The starting design is an 84-residue minibinder that rests its first two helices against a translation initiation inhibitor from Hyphomicrobiales. All structures and outcomes here are computed predictions, and none comes from an assay.

Target: MEEQVNNSIRDHATSTGKVVVPAVLKDDVEQFHYAPARRAGDFVFLSGIVASNSQSTAMDAERFRCELRRVFTLMEQLLNACEARVDDVVELQMFHVLGSDRLALDKAGQLAVIAAVRDEFFPAPYPACVELAVAELNSADGLVEIKATAFAPLLPRGQM

Starting design: MSEIRNANDFFNFINTVLEGEKFIEVAAELRPLVVKALEKGEPEDFEELEEEVAEYLEEEGVDEEAFDEIMDKLIELIRYYARR

The predicted pose of the binder on its target:
């Protein structure tokens, strides 16, 4: 009999804010010692989230869009747990593994799909962005790693 | 309690009624449908959106309370865009 998966997100207070850890990432945090998301004052820093293909067959464009949406939606969930929103993201850093055998798209197609899905979450006036092609990610199955920083001041009650 | 004026407001609301992996699965599937319909902005696009979202939520077995709340907020979003 399988145990019920705990979908809660745990908060861990720090001197300047908090760290949030979804149950699904608890083992990763304990093994790799990183914060999925960390609020420090008015800023929220997310660790990179990797869009991956762990399957033996190359991922087509439709599967890649689904994986990218999973990545950005996880980002949204982490932001919300830190009392921030996607709208509060001021900077994205994107690290691309281009030309991977794990993806059935050429380099231009890969970048085009990524940009189109990003636009679903980040309409104008866009966050600041840097994008790099890298030889590989620490995750061997990774196709792109996306790191967000948000600015989300917590206003005192009654001052709005 | 916030007004629903764009896709991000709507998905922020969904995260209050669905949690964990369920939120991720549902929100990731619905977002392209919502964004596309809002970009097109015609009455028939909104009608199709309403039907597609209801069908998906039923297929996913979302409970009645969450279904009703999500559909109410979707209608609010549609009405906001239809007034513009």
């Amino acid at each position: 009999m399988e145990e019920q998966v705990n979908n809660s997100i745990r908060d861990h207070a720090t001197s300047t804010g908090k760290v949030v850890v979804p149950a699904v990432l608890k083992d990763d945090v304990e093994q790799f010692h990183y914060a999925p998301a960390r609020r420090a004052g008015d800023f929220v820093f997310l660790s990179g989230i990797v869009a991956s293909n762990s399957q033996s067959t190359a991922m087509d464009a439709e599967r890649f869009r689904c994986e990218l949406r999973r990545v950005f939606t996880l980002m949204e969930q982490l932001l919300n747990a830190c009392e921030a929103r996607v709208d509060d993201v001021v900077e994205l850093q994107m690290f691309h593994v281009l030309g991977s055998d794990r993806l059935a798209l050429d380099k231009a197609g890969q970048l085009a799909v990524i940009a189109a899905v990003r636009d679903e979450f980040f309409p104008a006036p866009y966050p600041a962005c840097v994008e790099l092609a890298v030889a590989e990610l620490n995750s061997a199955d990774g196709l792109v790693e996306i790191k967000a920083t948000a600015f989300a001041p917590l206003l005192p009650r009654g001052q709005m | 309690m916030s007004e629903i004026r764009n896709a991000n407001d709507f998905f922020n609301f969904i995260n209050t009624v669905l949690e964990g992996e369920k939120f991720i699965e549902v929100a990731a599937e619905l977002r392209p449908l919502v964004v596309k319909a809002l970009e097109k902005g015609e009455p028939e696009d909104f009608e199709e959106l309403e039907e597609e979202v209801a069908e998906y939520l039923e297929e996913e077995g979302v409970d009645e309370e969450a279904f009703d709340e999500i559909m109410d907020k979707l209608i609010e979003l549609i009405r906001y865009y239809a007034r513009r």

From binder helix 2, Phe23, Ile24, Ala28 and Pro32 line the target helix running through Arg69 to Gln77, while Arg31 and Val35 reach target Glu120. In the preceding loop, binder Gly20 hydrogen-bonds through its backbone to target Gln77. Helix 1 adds polar contacts from Asn8, Asp9 and Asn12 to target Asp87, Arg85 and Asn80, respectively.

The variant p.Phe11Asn scores far below the starting design. Binder Phe11, in helix 1, only grazes target Glu76, yet with asparagine there the complex cannot be modelled reliably. The ring may matter more for packing the binder's own helices than for touching the target.

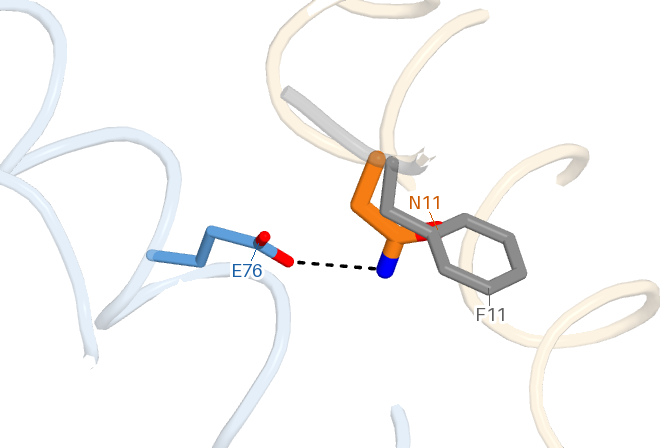
The site of p.Phe11Asn beside target Glu76, with the old side chain gray, the new one orange and target residues blue. Here and below, any dashes link polar atoms that lie close in one sampled model; the text counts only contacts that most of the models share.

With p.Phe11Arg, predicted affinity falls steeply, and no dependable binding mode emerges. Arginine is large and could in principle pair with target Glu76, but fares poorly just as asparagine does. This suggests that the position needs hydrophobic bulk.

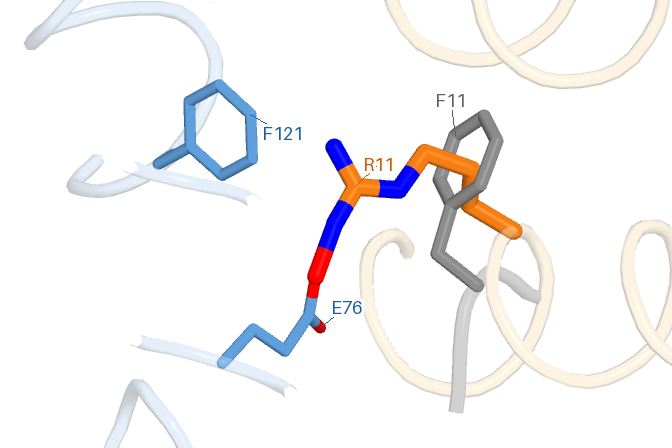
The site of p.Phe11Arg with target Glu76 and Phe121.

For p.Glu19Ala, predicted binding is essentially unchanged. The binder's loop glutamate brushes target Asn7 and Gln77, and alanine keeps only the faint touch on Gln77. The carboxylate appears dispensable, and the substitution is not kept.

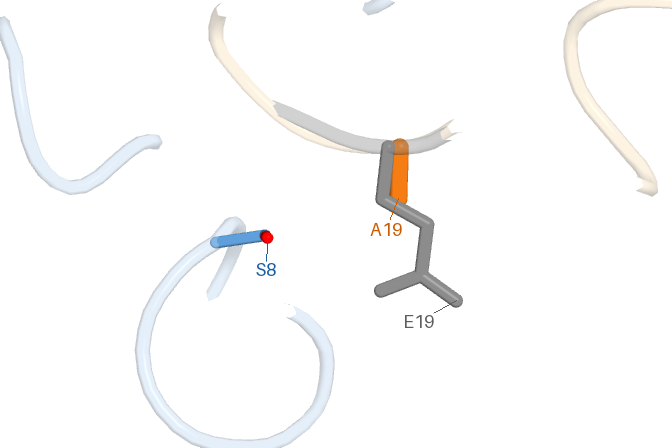
The site of p.Glu19Ala near target Ser8.

The pair p.Gly20Gln/p.Phe23Leu is predicted to destabilize the complex severely. Binder Gly20 had its backbone bonded to target Gln77, and Phe23 lay across Thr73, Glu76 and Gln77; the variant has no convincing placement. A crowded loop, the loss of a broad ring, or both could be responsible.

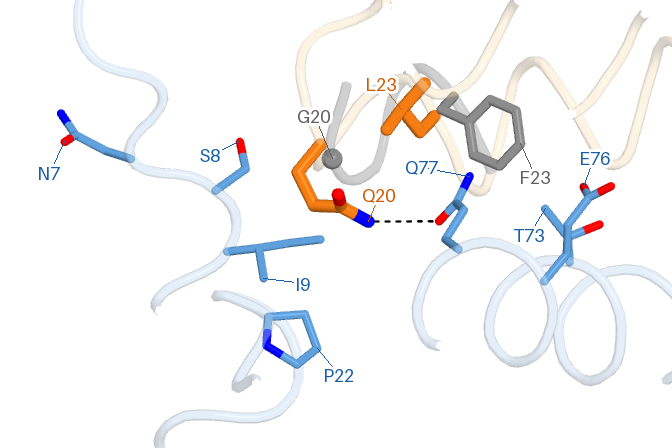
The sites of p.Gly20Gln/p.Phe23Leu, with target residues including Thr73, Glu76 and Gln77.

Predicted binding is greatly reduced by p.Arg31Glu. Binder Arg31 forms a salt bridge with target Glu76, hydrogen-bonds to the Glu120 backbone and packs against Glu120 and Phe121. Glutamate would bring negative charge between acidic residues, which plausibly explains why the model finds no trustworthy arrangement.

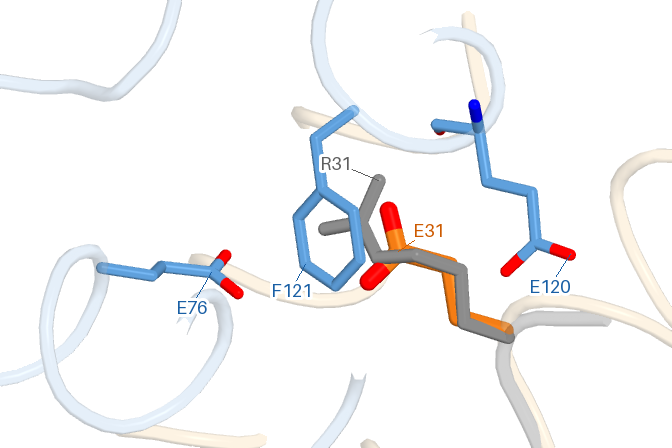
The p.Arg31Glu variant laid onto the earlier design's pose, with target Glu76, Glu120 and Phe121.

The variant p.Lys22Leu scores above the starting design and becomes the best design so far. Neither lysine nor leucine at this helix 2 position touches the target consistently, so contacts do not explain the gain. Leucine may steady the binder's own fold.

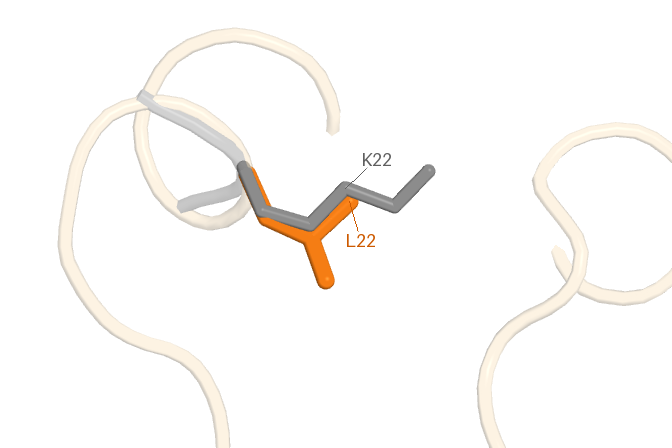
The site of p.Lys22Leu, with no target residue close enough to draw.

On the Leu22 background, p.Glu21Val/p.Phe23Arg is predicted to impair binding heavily. Binder residue 21 trades packing on target Val24 for packing on Asn7 and Gln77 and backbone hydrogen bonds with Asn7. Arg23 leaves the phenylalanine's patch for target Val5. Binder Asn12 and Asn15 gain hydrogen bonds to target Asn80, but Gly20 and Ile24 lose Gln77, and Val35 loses Glu120. The new bonds seem a poor exchange for the central packing, though neither substitution can be blamed alone.

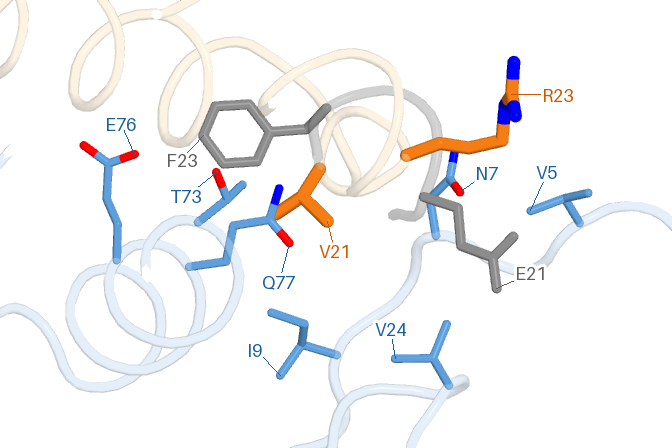
The sites of p.Glu21Val/p.Phe23Arg, with target residues including Val5, Asn7, Val24, Thr73, Glu76 and Gln77.

Predicted affinity falls sharply with p.Gly20Ala. The glycine backbone had bonded to target Gln77, and one added methyl group leaves the binder's position uncertain. The loop probably needs glycine's small size or its freedom of backbone angles, which could also account for the earlier result with Gln20.

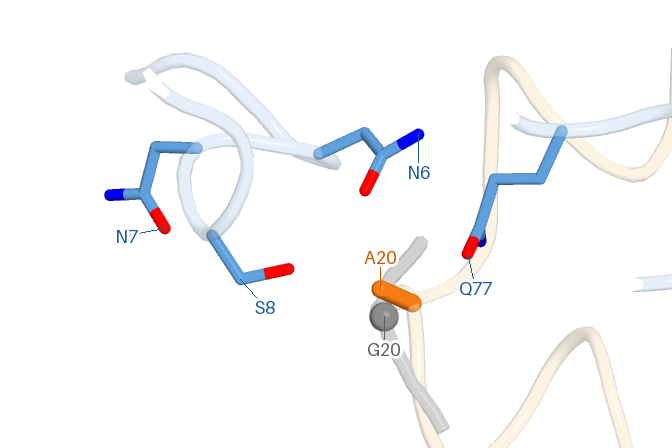
The site of p.Gly20Ala with target Asn6, Asn7, Ser8 and Gln77.

The substitution p.Ala28Gln scores well below the best design so far. Binder Ala28 sits against target Arg69, and glutamine reaches Arg70 as well. Touching more does not help here, perhaps because a long polar side chain fits badly where the helices approach closely.

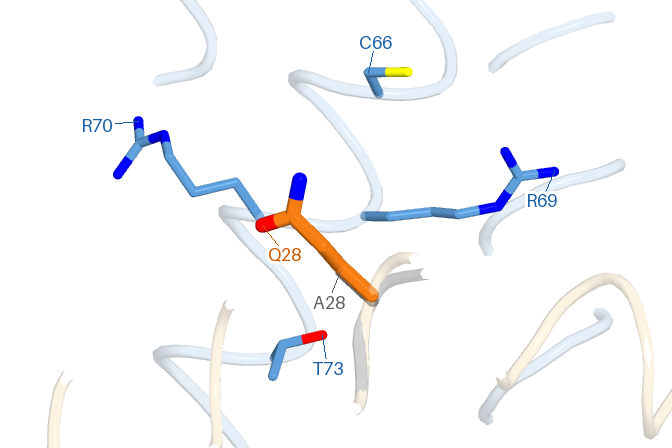
The site of p.Ala28Gln with target Cys66, Arg69, Arg70 and Thr73.

With p.Arg31Tyr, predicted binding is strongly reduced and the docking is unresolved. Tyrosine offers bulk and a hydroxyl, but cannot replace the salt bridge to target Glu76. Together with the glutamate result, this points to a need for arginine's positive charge and reach.

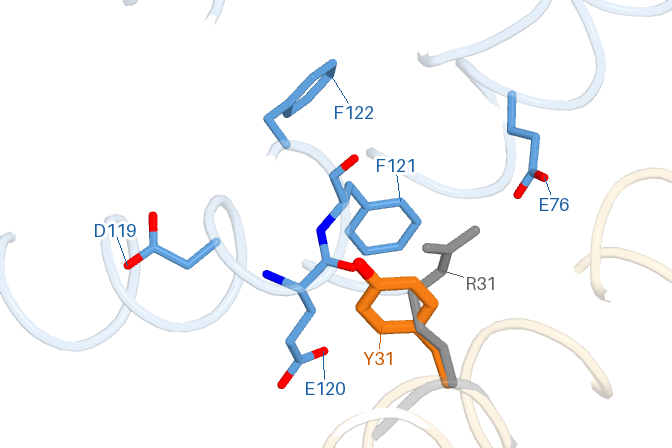
The p.Arg31Tyr variant laid onto the earlier design's pose, with target Glu76 and Asp119 through Phe122.

The substitution p.Asn12Arg is predicted to stabilize the complex, and it joins Leu22 in the best design so far. In the preceding design, binder Asn12 packs against target Arg85. Arginine keeps that contact despite the like charges, and binder Asn15 gains a hydrogen bond to target Asn80. A small adjustment of helix 1 may outweigh the repulsion.

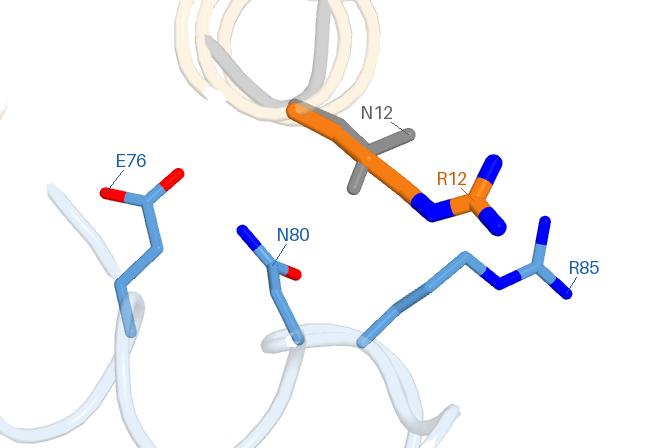
The site of p.Asn12Arg with target Glu76, Asn80 and Arg85.

Predicted affinity holds about level with p.Glu3Lys, which is not retained. Neither side chain makes lasting contact with the target from the start of helix 1. Binder Asn8 stops packing on target Asp87, at no evident cost.

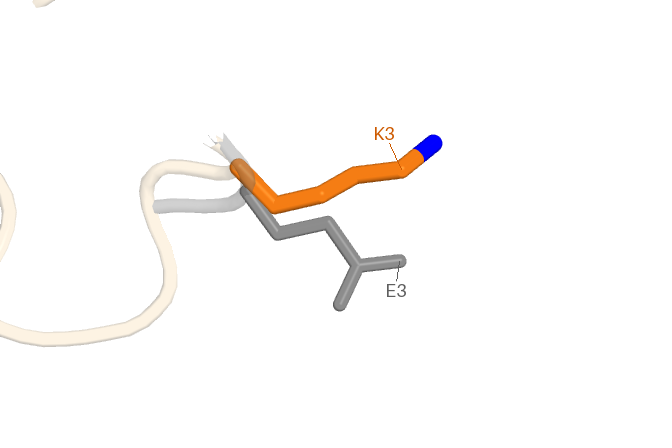
The site of p.Glu3Lys, with no target residue close enough to draw.

The pair p.Phe23Val/p.Val35Arg is predicted to impair binding severely, and it yields no reliable model of the complex. Valine would cover less of target Thr73, Glu76 and Gln77 than binder Phe23 does. Arginine at 35 might in principle pair with target Glu120, where Val35 packed, but its own effect cannot be separated.

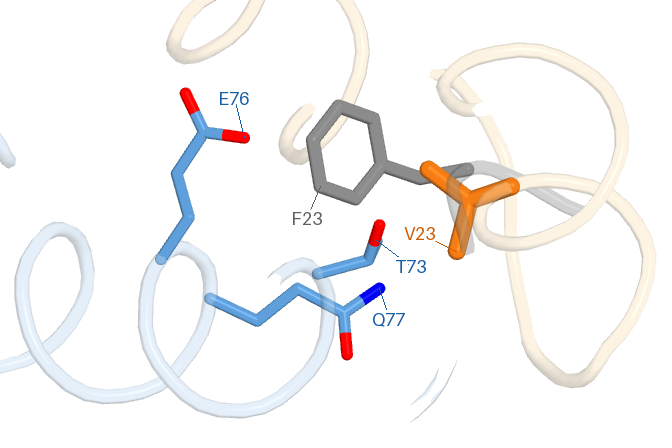
The site of p.Phe23Val with target Thr73, Glu76 and Gln77.

For p.Gly20His/p.Ile24Phe, predicted affinity falls a long way. Binder Ile24 had nestled against target Thr73, Leu74 and Gln77, beside the Gly20 backbone bond, and the bulkier pair has no well-defined seat. Since even alanine is poorly tolerated at 20, this says little about Phe24 itself.

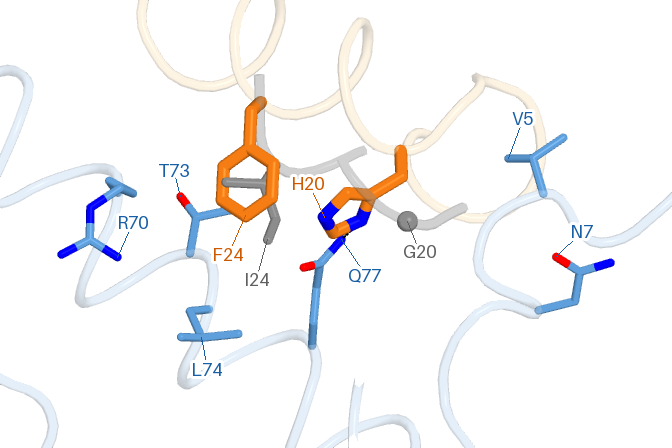
The sites of p.Gly20His/p.Ile24Phe, with target residues including Asn7, Thr73, Leu74 and Gln77.

With p.Glu3Lys/p.Asn6Lys, predicted binding is improved, and both lysines are kept. Neither holds a contact with the target, and binder Asn6's slight touch on target Asp87 disappears, as does Asn8's packing there. Binder Ile4, however, now packs against target Glu120, Phe121 and Pro123. Lys3 alone made little difference, so Lys6 or the combination probably helps the start of helix 1 settle onto the target.

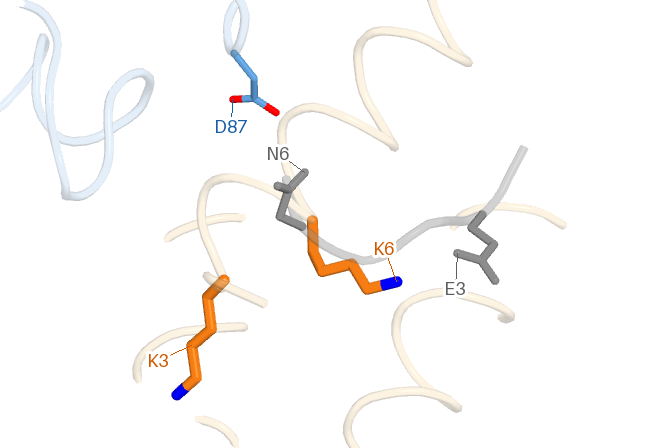
The sites of p.Glu3Lys/p.Asn6Lys with target Asp87.

The best design overall carries p.Glu3Lys/p.Asn6Lys/p.Asn12Arg/p.Lys22Leu. It scores far above the starting design, and its interface is predicted with confidence.

Final design: MSKIRKANDFFRFINTVLEGELFIEVAAELRPLVVKALEKGEPEDFEELEEEVAEYLEEEGVDEEAFDEIMDKLIELIRYYARR

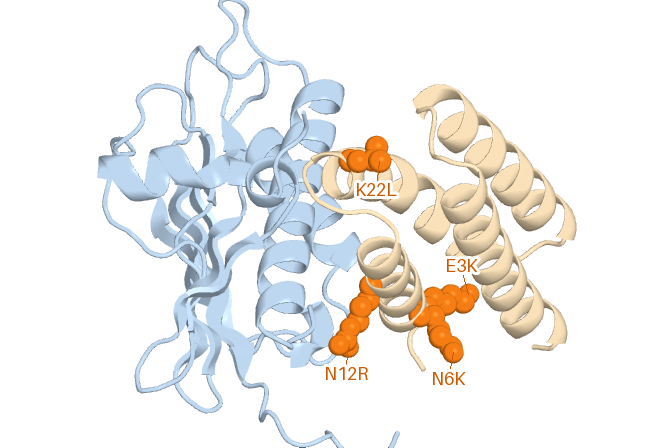
The whole final complex, with the target pale blue, the binder pale orange and the side chains that differ from the start as orange spheres.

Against this target, the predictions favor a closely fitted helix 2. They call for binder Gly20 beside target Gln77, a small residue like Ala28 against Arg69 and Arg70, and Arg31 spanning Glu76 and the Glu120 backbone. Hydrophobic Phe23 and Ile24 cover the patch around target Thr73 and Gln77, though neither was changed alone. Within the binder, Phe11 and Leu22 are favored despite little or no target contact.

Helix 1 extends the modelled interface, with binder Ile4 and Arg5 on target Pro123, Asn8 bonded to Asp87 and the Phe121 backbone, Arg12 against Arg85, and Asn15 bonded to Asn80. The gains come at the margins, including the paired lysines at 3 and 6, while the central residues stay as they began. The predictions argue against polar replacements for Phe11, a side chain at 20, extra polar bulk at 28, and acidic or aromatic replacements for Arg31.